Side-chain swaps in a minibinder against a HicA family toxin

Target, a type II toxin-antitoxin system HicA family toxin: MRTRPATPAEVDSWLTVLQQRGHLHHAQSGPDNTWTVQRERHSRPWTLHHPVLAMDWIEELVREIQQENPETRR

Starting minibinder: SPRDERVVAAIATILLGFYLRIRRLAGSSRGTGREVRDAIARFQRIARTLEFLLGPELFRRAIRQFERAARAQ

In silico complex, binder last:
Amino acid sequence: MRTRPATPAEVDSWLTVLQQRGHLHHAQSGPDNTWTVQRERHSRPWTLHHPVLAMDWIEELVREIQQENPETRR
Amino acid sequence: SPRDERVVAAIATILLGFYLRIRRLAGSSRGTGREVRDAIARFQRIARTLEFLLGPELFRRAIRQFERAARAQ
Repeated sequence: MRTRPATPAEVDSWLTVLQQRGHLHHAQSGPDNTWTVQRERHSRPWTLHHPVLAMDWIEELVREIQQENPETRR
Repeated sequence: SPRDERVVAAIATILLGFYLRIRRLAGSSRGTGREVRDAIARFQRIARTLEFLLGPELFRRAIRQFERAARAQ
């Protein structure tokens, strides 16, 4: 049961953070609630359709980053 | 710097979204105690992730901006 779907503003904000921290090579919003993302400079760009699917992709990336760099014990 | 300001605003926007969802759940007869607790736990996990990604200085600035935005709601 999902209480509220993700919004485009949330997707934009997450992509901004991830791109600024170097976890994405490219991220750009497009028309009709789409986003083009590219993990690394040699990766194929992906187009994410709809904020819910975009947030699913983002959450998976964040999980991977956290598992690779667990700094919580500092 | 303009780069720092963009990141701070983005983090504050993310945090505000979670806060508003929690507030709506907590103030609604639709929300159960478990749903509110799960939403709070997710908010705490996201906040820790954002602090990890951006470091404590930028995160603290984002918290202040988030708090101002939340009071304005």

The site centers on a target helix bearing A9, E10, S13, W14, T16, V17, L18, Q20 and R21. It extends to V62, I65 and Q66, also helical, and to loop residues P5, T7, H23 and P70. All structures and binding effects here come from computation, not experiment. Each step is compared with the template, the best design so far.

1. Q: L50, on binder helix 2, rests against target W14. What does L50R do? A: Predicted affinity decreases, and the swap is dropped. No reliable bound arrangement emerges, so a penalty for burying charge beside the tryptophan ring is only an inference.

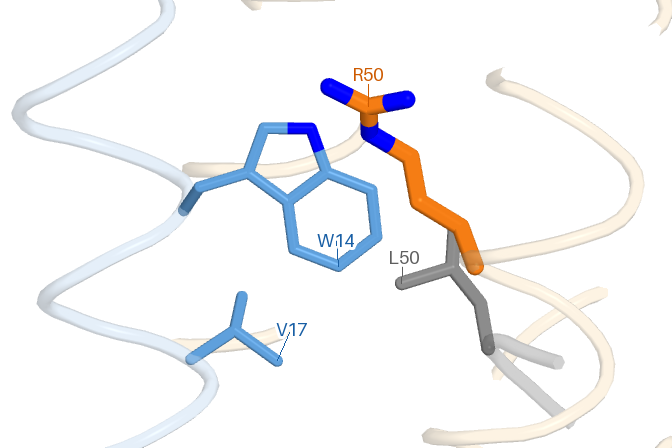
L50R near target W14 and V17, with the old side chain gray, the new one orange and target residues blue. Dashes in these pictures mark polar contacts in a single prediction; the text follows the consensus of the predictions, so the two can differ.

2. Q: Binder F18, on helix 1, has no stable target contact, while T49, on helix 2, grazes target V62 and Q66. How does F18N+T49A fare? A: The pair is computed to be highly favorable and enters the template. N18 brushes target E10, A49 keeps the same light contacts, and binder R21 gains target P5. Asparagine may suit the acidic neighbor better than phenylalanine, but neither swap can be credited alone.

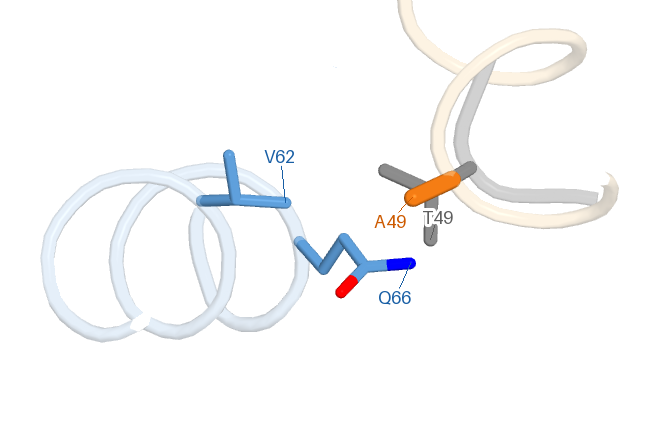
T49A beside target V62 and Q66.

3. Q: V7, on binder helix 1, leans on target Q20. What follows from V7I? A: It is expected to hurt, so valine stays. I7 still meets target Q20, and binder R3 gains a hydrogen bond to that residue. These contacts do not explain the loss.

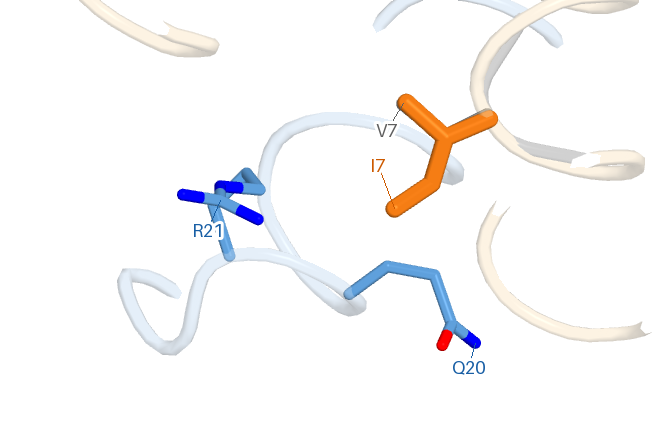
V7I beside target Q20 and R21.

4. Q: L54, on binder helix 2, lightly contacts target V17 and R21. What is the effect of L54Y? A: It is predicted to impair binding severely and is discarded. The complex cannot be modelled with confidence; possibly the rigid ring does not fit where leucine does.

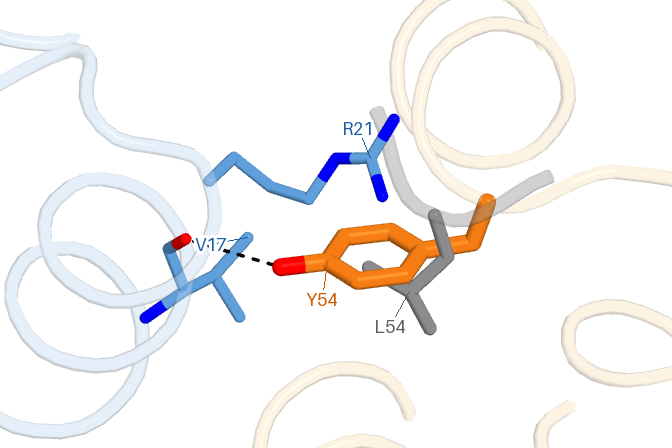
L54Y beside target V17 and R21.

5. Q: D38, on binder helix 2, has no consistent target partner. Does D38E matter? A: Predicted affinity is essentially unchanged, and the template stands. Glutamate keeps the charge and likewise finds no partner.

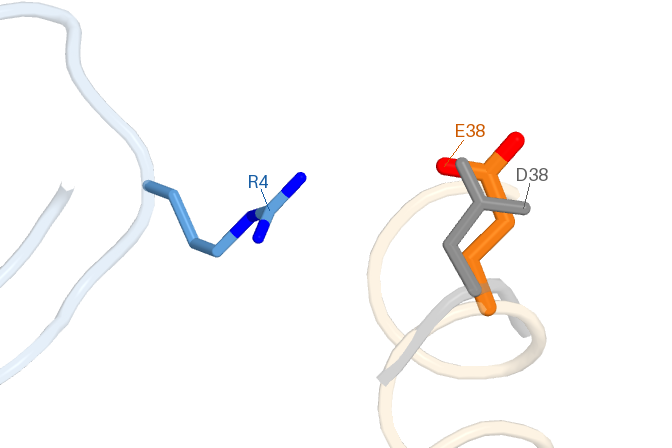
D38E with target R4 in view.

6. Q: A10, on binder helix 1, sits against target S13 and T16. How does A10R compare? A: It is predicted to be very damaging, so alanine remains. Arginine meets the same residues. Binder R21 gains target R4 and binder F52 gains target T72, but binder L53 loses target I65. A long side chain with no polar bond to settle it here may shift the binder.

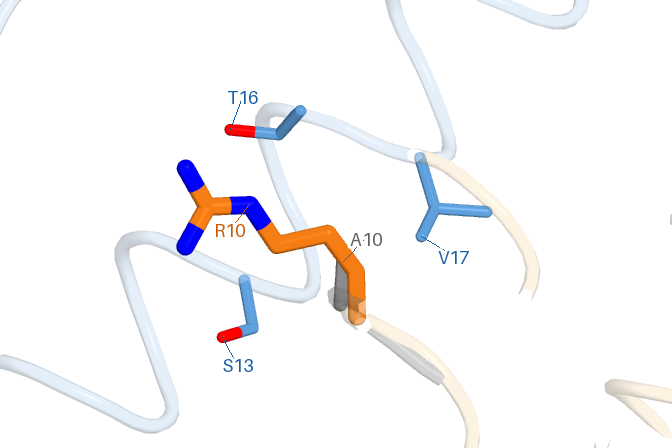
A10R against target S13, T16 and V17.

7. Q: G17, on binder helix 1, makes no lasting target contact. What happens with G17I? A: Predicted affinity increases, and the swap is carried forward. I17 lies against target A9 and E10, and binder N18 now hydrogen-bonds to that glutamate. Isoleucine probably fills vacant space, and replacing flexible glycine may also steady the helix.

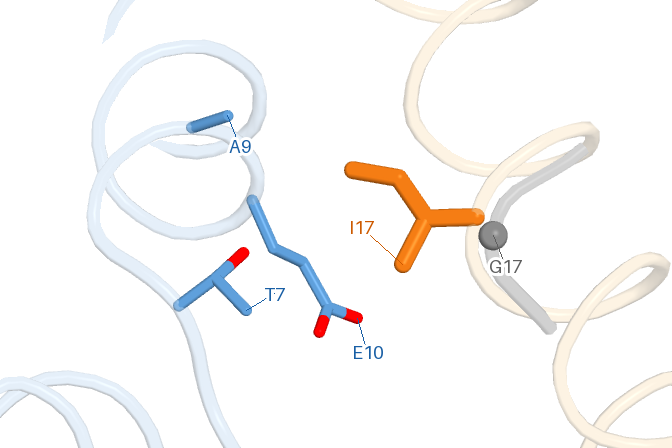
G17I near target T7, A9 and E10.

8. Q: Binder V7 contacts target Q20. What does V7T change? A: It is predicted to be tolerated, with no gain, and valine is kept. Threonine only skims target V17, Q20 and R21. Its similar size and branching may make it an adequate stand-in.

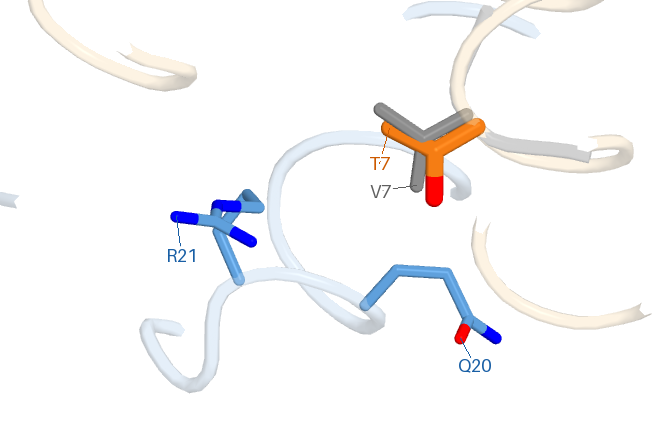
V7T beside target Q20 and R21.

9. Q: Binder D38 still lacks a regular target contact. How does D38E fare on the current template? A: It is computed to be neutral and is not adopted. E38 stays unengaged, and binder F52 loses target R73 at no evident cost.

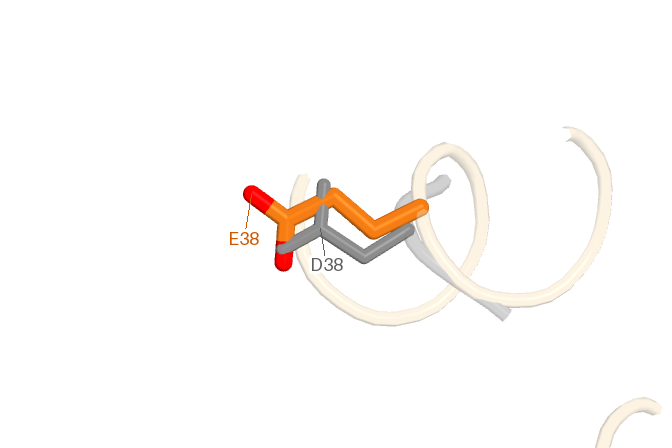
D38E, with no target residue close enough to draw.

10. Q: Binder A10 faces target S13 and T16. What comes of A10L? A: Predicted affinity decreases sharply, leaving the template as it is. Leucine keeps those neighbors and adds target V17, while binder F52 loses target R73. Nonpolar bulk may crowd the serine and threonine hydroxyls without offering a hydrogen bond.

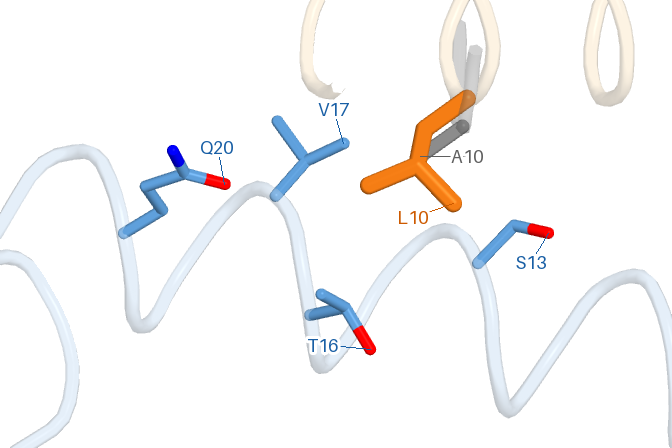
A10L among target S13, T16, V17 and Q20.

11. Q: At that same alanine, against target S13 and T16, what does A10M do? A: The swap is computed to be strongly unfavorable and is set aside. Methionine touches the same residues, and binder L53 picks up target L18. Flexibility apparently does not offset nonpolar bulk at this polar spot.

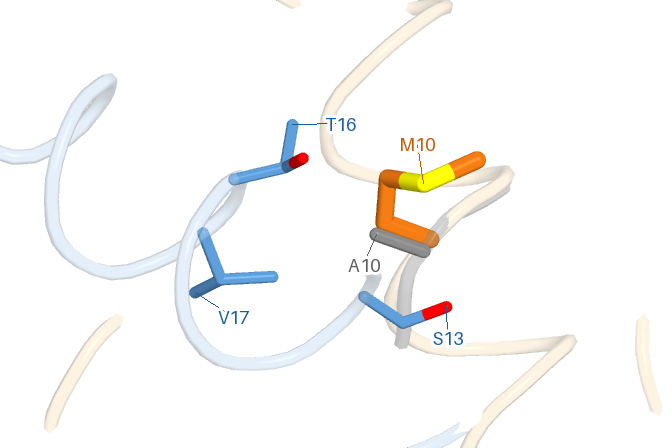
A10M against target S13, T16 and V17.

12. Q: I11, on binder helix 1, presses on target V17. What is the result of I11A? A: It is predicted to improve binding and joins the template. Alanine hardly reaches target V17, but binder V7 gains target R21, and binder L53 gains target V17 and L18. Trimming one side chain may let others settle closer.

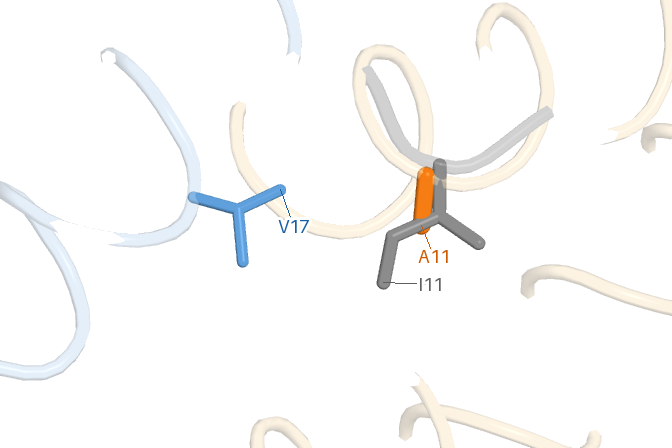
I11A beside target V17.

13. Q: Binder A10 still lies on target S13 and T16. How does A10G fare? A: Predicted affinity holds about level, and alanine stays. Glycine makes only faint contact with target S13 and V17, and binder L53 loses the latter. The alanine methyl group seems to contribute little.

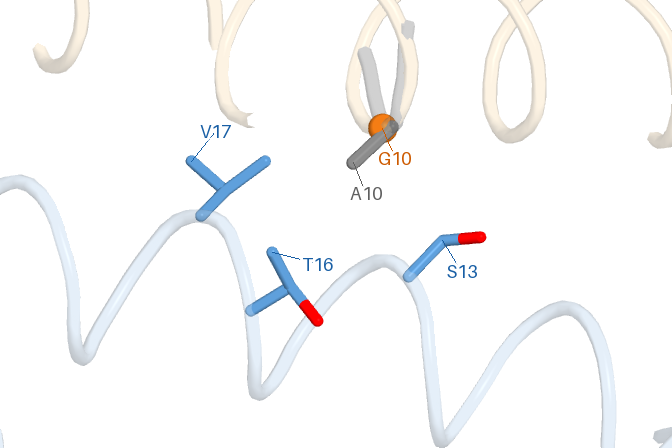
A10G near target S13, T16 and V17.

14. Q: Binder A10 meets target S13 and T16, and I46, on binder helix 2, meets target W14. What does A10Q+I46T do? A: The pair is predicted to be tolerated, without displacing the template. Q10 keeps alanine's contacts and hydrogen-bonds to target S13, while T46 only grazes target W14. That bond may let a long side chain fit, although the partner swap and the earlier I11A cloud comparison with arginine, leucine and methionine.

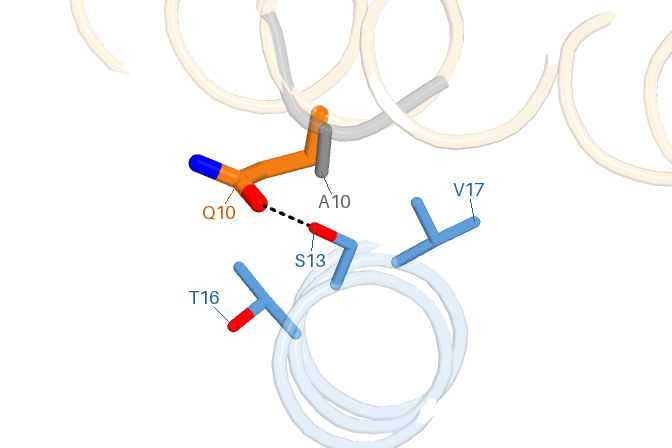
A10Q against target S13, T16 and V17.

15. Q: Binder R21, on helix 1, lies against target P5. What follows from R21H? A: It is expected neither to help nor to hurt, so arginine is retained. Histidine keeps the proline contact and hydrogen-bonds to the backbone of target T3, while binder L53 loses target I65. Gains and losses may cancel.

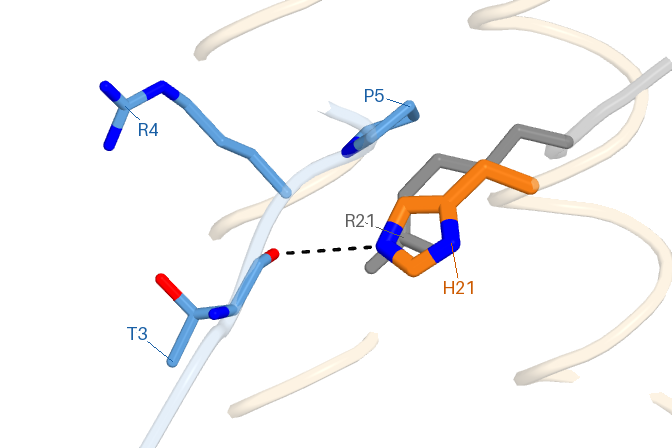
R21H near target T3, R4 and P5.

16. Q: R3, on binder helix 1, brushes target Q20. L53, on binder helix 2, nestles against target V17, L18 and I65 and makes a backbone hydrogen bond to target R21. How does R3S+L53Y compare? A: It is predicted to impair binding greatly, and neither swap is kept. S3 hydrogen-bonds to target Q20, and Y53 adds target W14, H23 and V62. However, binder F52 loses target I65 and Q66, and binder L54 loses its backbone bond to target R21. Tyrosine may wedge its neighbors away, though its effect is not isolated.

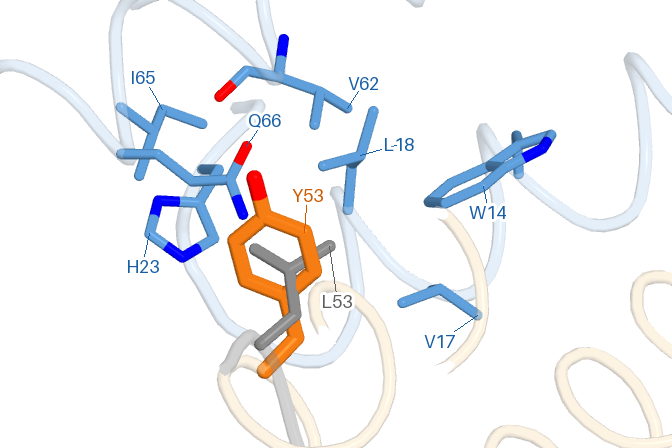
L53Y among target W14, V17, L18, H23, V62, I65 and Q66.

17. Q: Binder A9, on helix 1, has no persistent target contact, and binder I46 rests on target W14. What about A9G+I46T? A: Computed binding scarcely moves, and the template is unchanged. G9 remains unengaged and T46 largely withdraws from the tryptophan. Binder R42 now meets target R4, which might compensate despite their like charges.

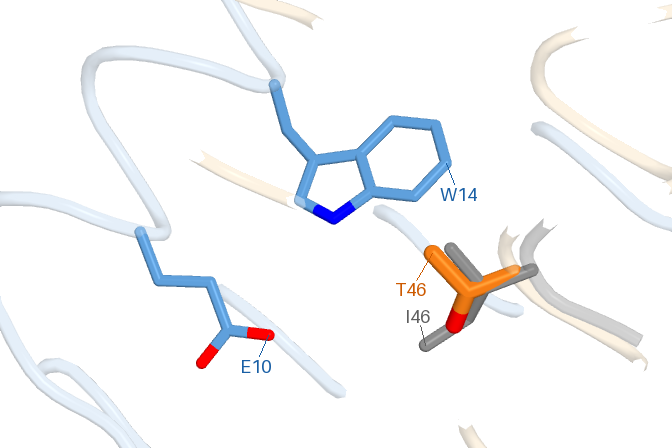
I46T near target E10 and W14.

18. Q: I14, on binder helix 1, fits against target S13 and W14. What does I14H do? A: Predicted affinity decreases steeply, so isoleucine stays. Histidine hydrogen-bonds to target S13, W14 and the E10 backbone, but binder A10 and T13 lose target S13, and binder L54 loses its backbone bond to target R21. The new bonds probably fail to repay burying a polar ring and disturbing its neighbors.

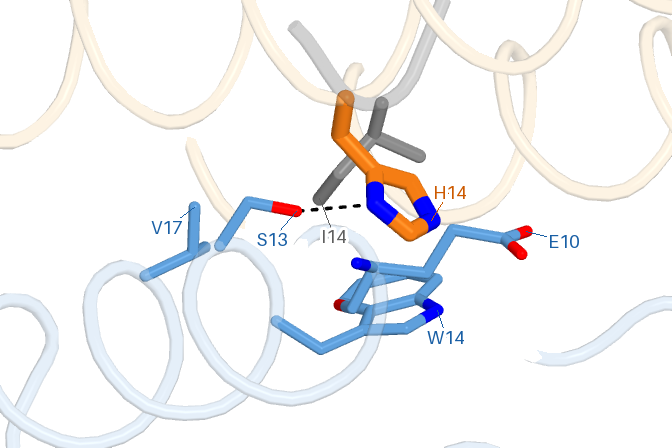
I14H among target E10, S13, W14 and V17.

The best design carries I11A+G17I+F18N+T49A and is predicted to bind far better than the start: SPRDERVVAAAATILLINYLRIRRLAGSSRGTGREVRDAIARFQRIARALEFLLGPELFRRAIRQFERAARAQ

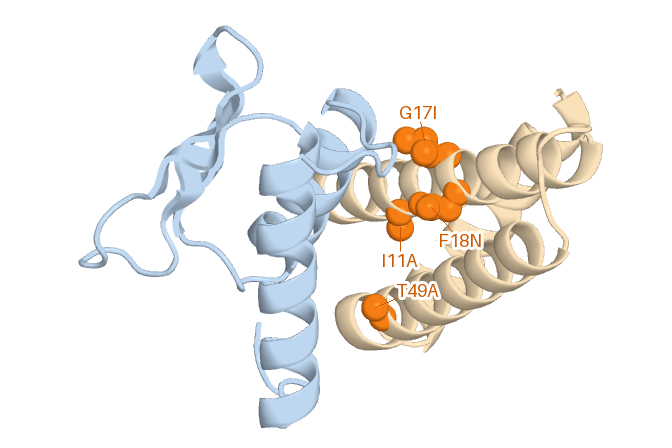
The final complex, with the target pale blue, the binder pale orange and side chains that differ from the start as orange spheres.

The predictions favor a binder that covers target W14 and V17 with aliphatic side chains: I14 from helix 1, and L50 and L53 from helix 2. Binder F52 adds an aromatic contact with target I65, Q66 and P70, while binder L53 and L54 make backbone hydrogen bonds with target R21. Along binder helix 1, they favor a valine-sized residue at 7, small residues at 10 and 11, and isoleucine at 17 against target A9 and E10. Binder N18, which hydrogen-bonds to that glutamate, is favored together with A49. Binder positions 21, 38 and 46 allow some variation.

The predictions argue against isoleucine at binder position 7, arginine, leucine or methionine at 10, histidine at 14, arginine at 50, and tyrosine at 54 and possibly 53. Extra contacts alone do not ensure higher predicted affinity, since a side chain that touches more of the target may displace its neighbors.